Biochemist: The target is a polymerase beta nucleotidyltransferase domain-containing protein, or possibly one domain of it: MYQTRRTNNQFSKRDEQDLKNFLPLLVKKYRPKKIILFGSRARGDANEKSDVDLVIVANLKVRFFKRIGMILDLYKGKRDLEPLVYTEVEFDKMIKEKRPFIEKVLKEGIILYENRYL

The starting binder is a nanobody, numbered sequentially along its chain: QVQLQESGGGLVQAGGSLRLSCAVSGIAASKLNTYWYRQAPGKQRELVAIITILDFTEYADSAKGRFTISRDNTKNTVYLQMDNLKPEDTAVYYCNAGRLTASYWGQGTQVTVSS

How does it sit?

Structural biologist: Every structure and outcome here is a model's prediction, plausible but unverified by measurement. The binder's CDR2 lies across a target helix, from Glu16 to Val27, and the strand residues Leu112 and Tyr113. From CDR1, Asn33 hydrogen-bonds to the backbone of target Ile111, and Tyr35 rests against target Arg116. From CDR3, Asn96 hydrogen-bonds to that arginine, while Leu100 occupies a nonpolar patch. Framework residues Leu47 and Ala60 meet target Tyr117. This design is the current lead.

Biochemist: What is your verdict on Y35H: a help, a hindrance, or neither?

Structural biologist: A predicted hindrance. The binder's Tyr35 lies against target Arg116, and an aromatic face suits arginine's flat, charged end. Histidine's smaller, more polar ring may do this less well, though the model cannot place the variant reliably.

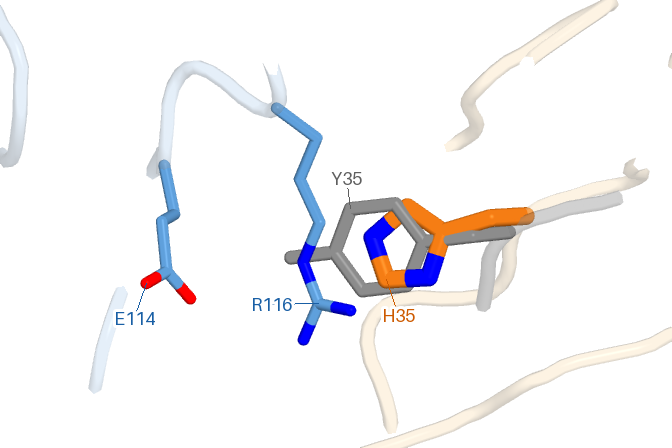
Y35H near target Glu114 and Arg116, with the old side chain gray, the new one orange and target residues blue. The close-ups each come from a single predicted structure, whose polar contacts are dashed; the description keeps to bonds found in a majority of the models.

Biochemist: After Y35Q, D55E and L100Y together, how well should the binder bind?

Structural biologist: Probably less well than the current lead. The design loses the ring at 35, lengthens the binder's Asp55, which forms a salt bridge with target Lys20, and puts a bulky, polar-tipped ring where Leu100 meets target Ile36, Leu106 and Gly109. The pose is uncertain, and any of these could be responsible.

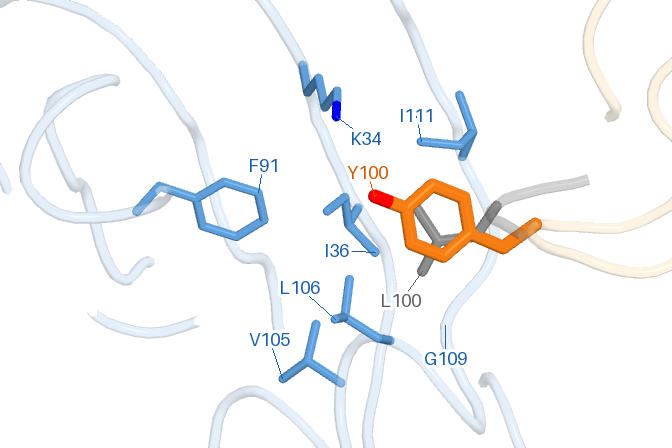
L100Y among target residues including Ile36, Val105, Leu106 and Gly109.

Biochemist: Is the E58Y variant predicted to bind more tightly than the current lead?

Structural biologist: No, predicted binding is weaker. Glu58 in CDR2 hydrogen-bonds to target Tyr113. Tyrosine is larger and uncharged, so it may be a poor stand-in for that carboxylate, but no dependable pose emerges to confirm it.

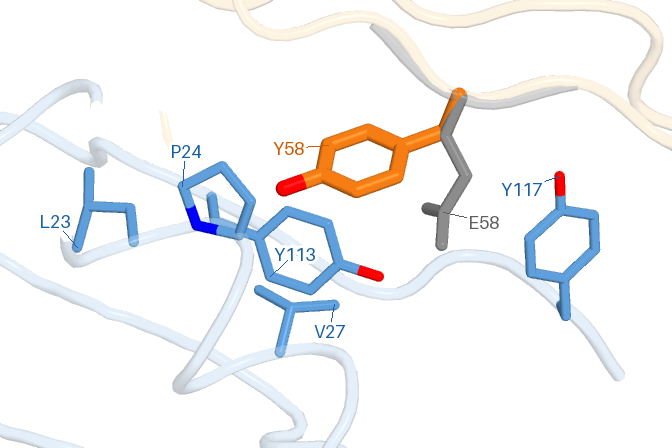
E58Y laid onto the earlier design's pose, near target Val27, Tyr113 and Tyr117.

Biochemist: What do N33D, L54Y and L100F do to the modelled strength of the complex?

Structural biologist: They weaken it greatly. Aspartate lacks Asn33's ability to donate a side-chain hydrogen bond, which could matter beside the target's Ile111 backbone. The binder's Leu54, which sits against target Glu16, Leu19 and Leu112, becomes a larger ring, as does Leu100. With no trustworthy pose, I cannot divide the blame.

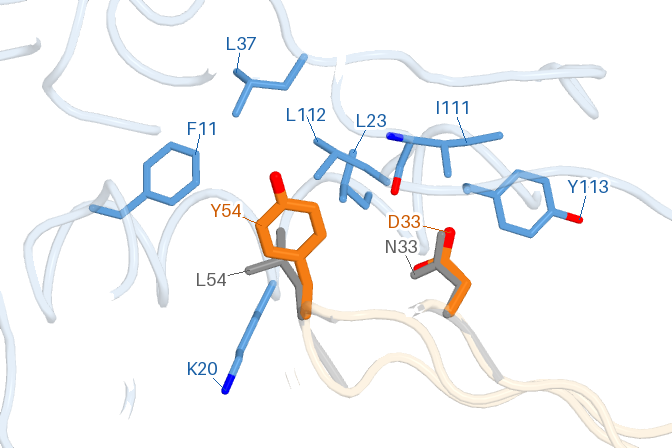
L54Y and N33D laid onto the earlier design's pose, near target Phe11, Lys20, Ile111 and Leu112.

Biochemist: How do A29V, E58L and L100I look for binding?

Structural biologist: Poor; computed binding deteriorates. Ala29 in CDR1 has no consistent target contact. Leucine at 58 cannot keep the hydrogen bond to target Tyr113, and isoleucine at 100 branches closer to the backbone, which may alter its fit. These remain guesses, since the substitutions come together and the placement is unresolved.

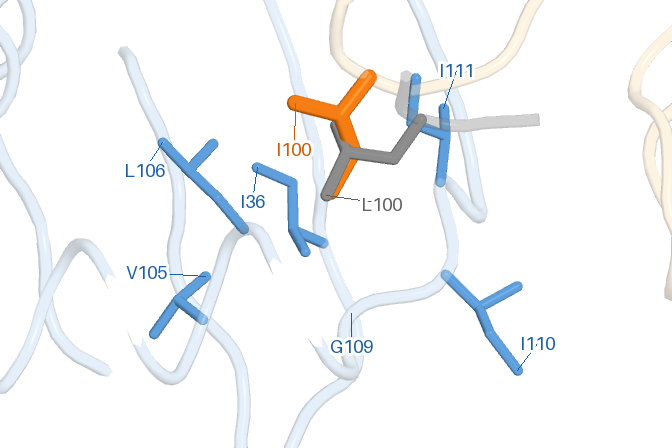
L100I beside target Ile36, Val105, Leu106 and Gly109.

Biochemist: Is Y35I a gain-of-affinity substitution in the model?

Structural biologist: No, it reduces predicted affinity. Isoleucine is hydrophobic but has neither tyrosine's flat face for target Arg116 nor its hydroxyl. The pose is unreliable, yet the result suggests that hydrophobicity alone is insufficient here.

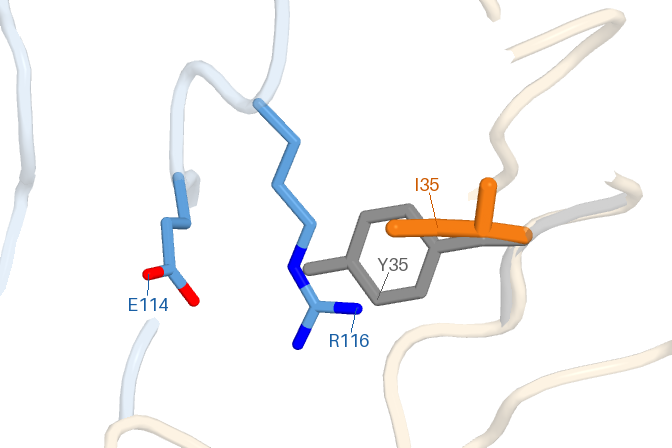
Y35I laid onto the earlier design's pose, beside target Glu114 and Arg116.

Biochemist: Would L54F be a help, a hindrance, or neither?

Structural biologist: Neither, really, in the prediction. Phenylalanine keeps leucine's contacts with target Glu16, Leu19 and Leu112 and also reaches Phe11, Lys20 and Leu23. The site apparently has room for a nonpolar ring, but the wider contact brings no clear benefit, so the current lead keeps Leu54.

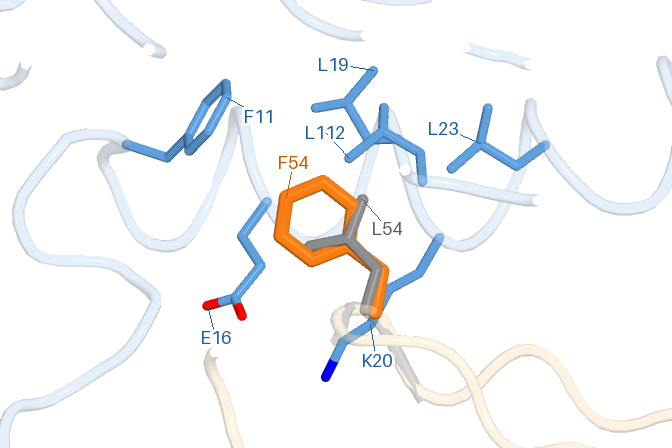
L54F among target Phe11, Glu16, Leu19, Lys20, Leu23 and Leu112.

Biochemist: After Y35K, R99Y and L100F, what binding should we expect?

Structural biologist: Probably weaker than before. Lysine at 35 would bring a positive charge near target Arg116. The binder's Arg99 only grazes target Ile111, while phenylalanine might crowd the patch that holds Leu100. The model settles on no firm arrangement, and no substitution can be singled out.

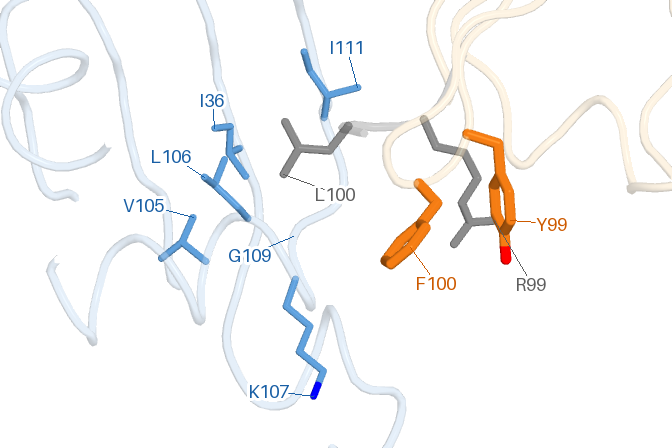
L100F and R99Y laid onto the earlier design's pose, near target Ile36, Leu106, Lys107 and Ile111.

Biochemist: Does the L54K variant bind more tightly than the current lead, as modelled?

Structural biologist: No, predicted binding is far weaker. Although target Glu16 is nearby, leucine also lies against target Leu19 and Leu112, with Lys20 close. Burying a positive charge there is probably costly, though I have no convincing pose to show it.

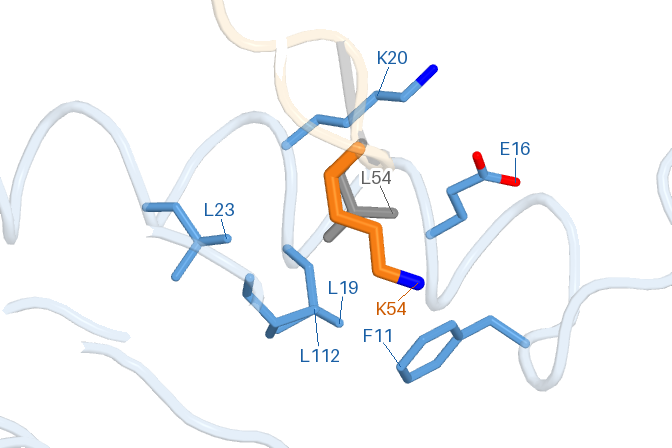
L54K laid onto the earlier design's pose, among target Glu16, Leu19, Lys20 and Leu112.

Biochemist: What does L54T do to the computed strength of the complex?

Structural biologist: It weakens it. Threonine is shorter and more polar, and may leave target Leu19 and Leu112 poorly covered. Its placement is uncertain, but with phenylalanine tolerated and lysine strongly disfavored, I infer that this position needs a sizeable nonpolar side chain.

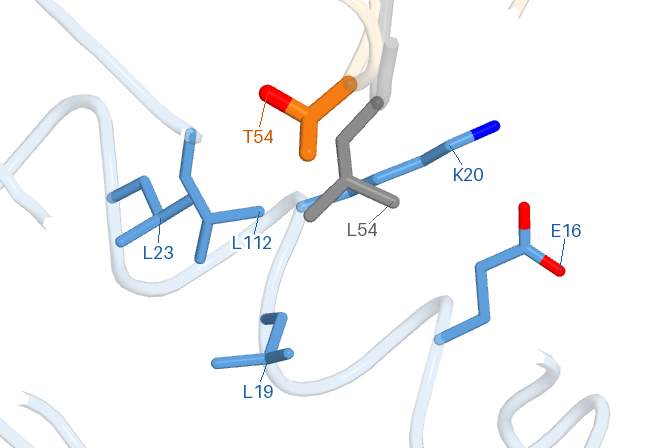
L54T near target Glu16, Leu19, Leu23 and Leu112.

Biochemist: How does L100P look for binding?

Structural biologist: Unfavorable; predicted binding drops. Leucine extends from CDR3 to target Ile36, Leu106 and Gly109. Proline has less reach and constrains the backbone, so it could spoil either the packing or the loop's shape. The prediction is too unsettled to say which.

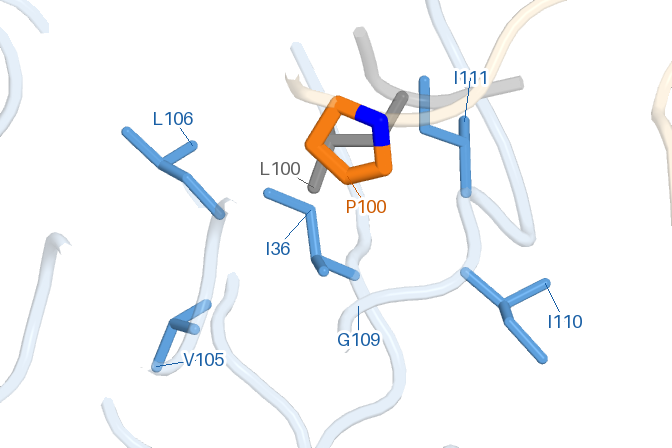
L100P beside target Ile36, Leu106, Gly109 and Ile111.

Biochemist: Do I53T, D55G and T101M together make a predicted gain in affinity?

Structural biologist: No, modelled affinity falls. Threonine offers less nonpolar surface where the binder's Ile53 meets target Leu112, and glycine cannot form Asp55's salt bridge with target Lys20. Thr101 only brushes target Leu106. The pose is doubtful and the effects inseparable, so the starting design remains the current lead.

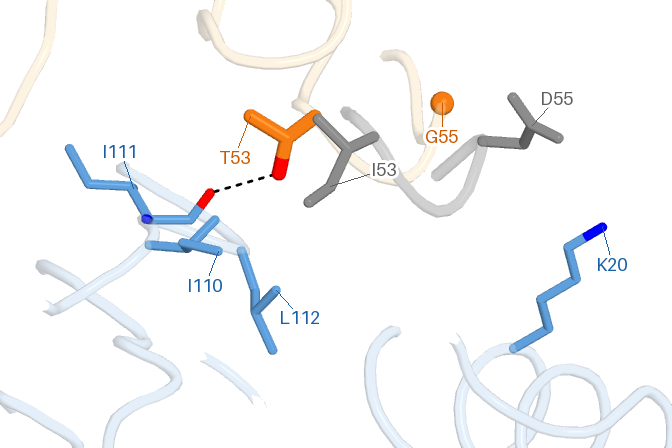
I53T and D55G near target Lys20, Ile110, Ile111 and Leu112.

Biochemist: And your verdict on F56Y: help, hindrance, or neither?

Structural biologist: A predicted help. Tyrosine preserves the CDR2 ring's contacts with target Pro24, Val27 and Tyr113, and the binder's Glu58 gains a salt bridge with target Arg31. The added hydroxyl has no evident partner, so the benefit may be indirect, through a small adjustment of the loop. This design becomes the current lead.

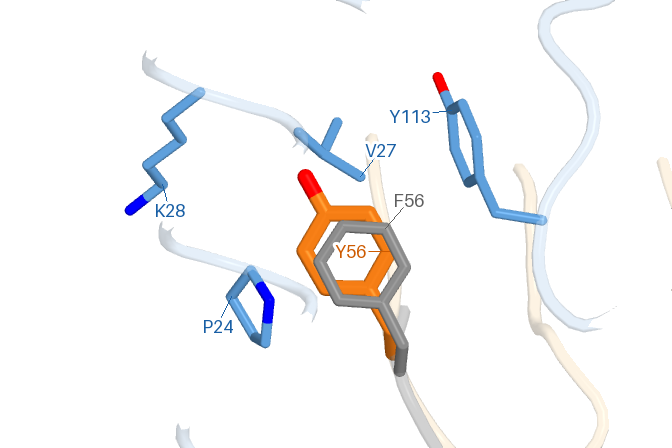
F56Y beside target Pro24, Val27, Lys28 and Tyr113.

Biochemist: After Y35W, how well should this binder bind?

Structural biologist: Probably less well than the current lead. Tryptophan still lies against target Arg116, but the binder shifts. Its Thr52, Ile53 and Leu54 pick up contacts with target Leu112, Ile110 and Phe11, respectively. Meanwhile, Leu54 leaves target Lys20, and Glu58 loses both its salt bridge to target Arg31 and its hydrogen bond to Tyr113. The larger ring seems to be accommodated at the expense of CDR2's fit, so Tyr35 stays.

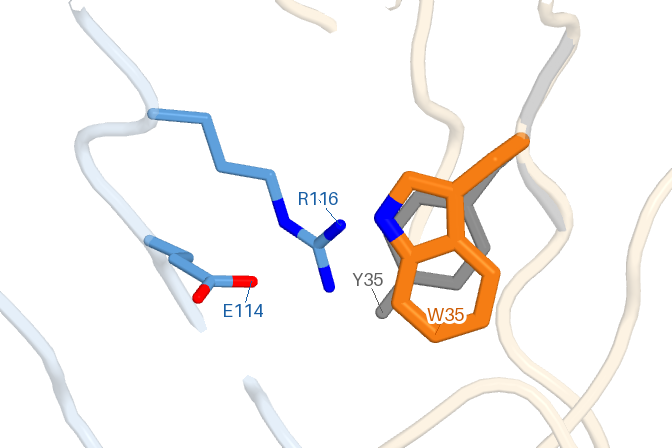
Y35W beside target Glu114 and Arg116, with the old binder laid onto the new pose.

Biochemist: Is the S30G variant expected to bind more tightly than the current lead?

Structural biologist: No, predicted binding is essentially unchanged. Ser30 in CDR1 makes only glancing contact with target Asn8, and glycine makes no lasting contact. That peripheral touch appears to matter little, and the substitution is not carried forward.

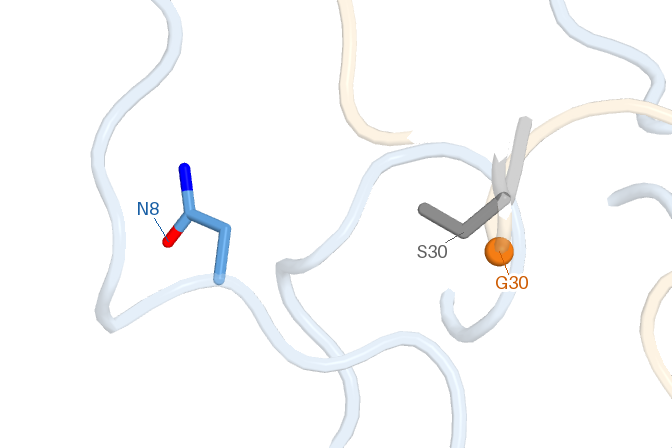
S30G near target Asn8.

Biochemist: What does R99T do to the modelled strength of the complex?

Structural biologist: It strengthens it. Both arginine and threonine at this CDR3 position only skim target Ile111, so the contacts do not explain the gain. Shedding a long, charged side chain without a strong partner might help, but that is conjecture. Thr99 joins Tyr56 in the current lead.

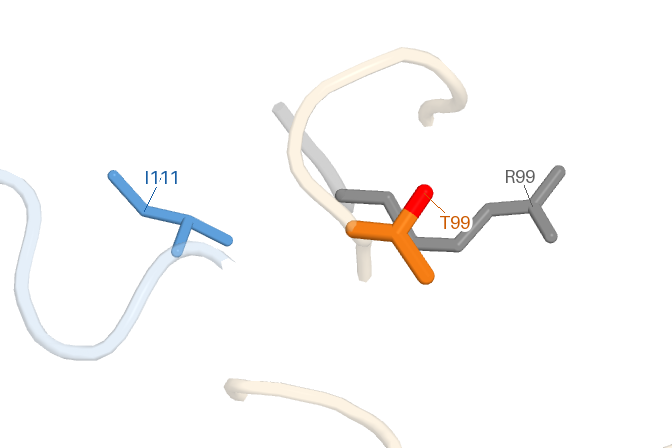
R99T beside target Ile111.

Biochemist: How do I50F, G98A and S103E look for binding?

Structural biologist: Promising: predicted binding improves. Ile50 in CDR2 has no steady target contact, whereas Phe50 rests against target Tyr113. In CDR3, Ala98 keeps glycine's light touch on target Ile111 and also brushes Arg116. Glu103 forms a salt bridge with that arginine, where serine makes no consistent contact. The binder's Lys31 also gains a contact with target Thr7. Aromatic packing and charge pairing are both plausible contributors, but neither is isolated. All these substitutions are kept.

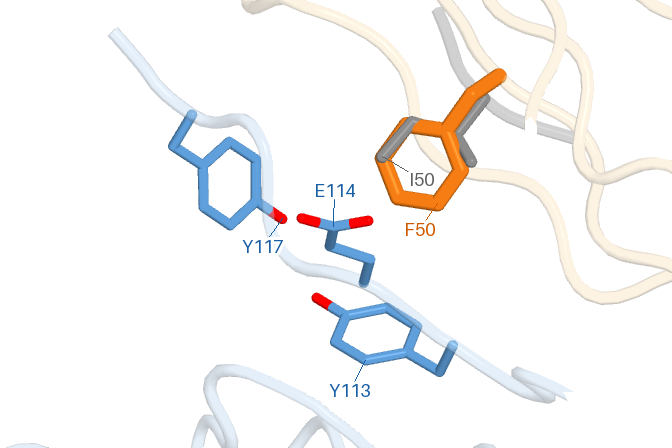
I50F beside target Tyr113, Glu114 and Tyr117.

Biochemist: Which design comes out best overall?

Structural biologist: That one, carrying I50F, F56Y, G98A, R99T and S103E. It is predicted to bind far better than the starting design, and the model is confident about its interface. Its sequence is: QVQLQESGGGLVQAGGSLRLSCAVSGIAASKLNTYWYRQAPGKQRELVAFITILDYTEYADSAKGRFTISRDNTKNTVYLQMDNLKPEDTAVYYCNAATLTAEYWGQGTQVTVSS

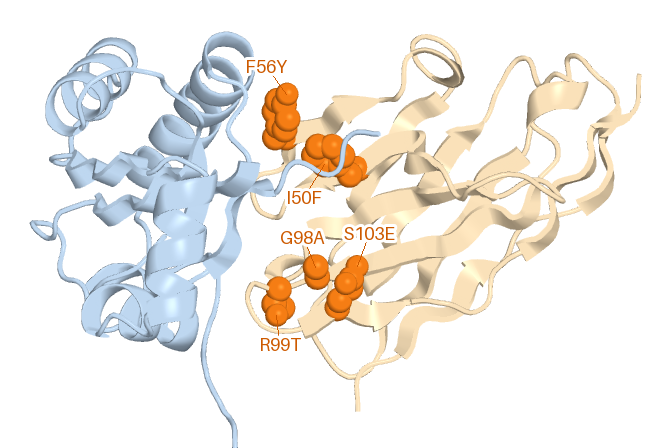
The whole final complex, with the target pale blue, the binder pale orange and side chains that differ from the start as orange spheres.

Biochemist: So what does this target want from a binder?

Structural biologist: The predictions favor nonpolar coverage of its helices and adjacent strands. That means leucine or phenylalanine at binder position 54, against target Leu112, with Ile53 alongside, and leucine at 100, against target Ile36, Leu106, Gly109 and Ile111. Tyrosine is preferred at 56, over target Pro24, Val27 and Tyr113, and the best design adds Phe50 against that same tyrosine.

Around target Arg116, the favored arrangement has the binder's Tyr35, Asn96 and Glu103 supplying a ring, a hydrogen bond and an opposite charge. Tyr35 also hydrogen-bonds to the target's Glu114 backbone there. Binder Asn33 bonds to the target's Ile111 backbone and Asp55 pairs with target Lys20, though neither is varied alone. Glutamate is preferred to tyrosine at 58, even though it ends up resting against target Tyr117, and threonine to arginine at 99.

The predictions argue against lysine or threonine at 54, proline at 100, and histidine, isoleucine or tryptophan in place of Tyr35. Extra contact alone does not ensure tighter predicted binding, especially when a larger side chain shifts the binder and breaks interactions elsewhere.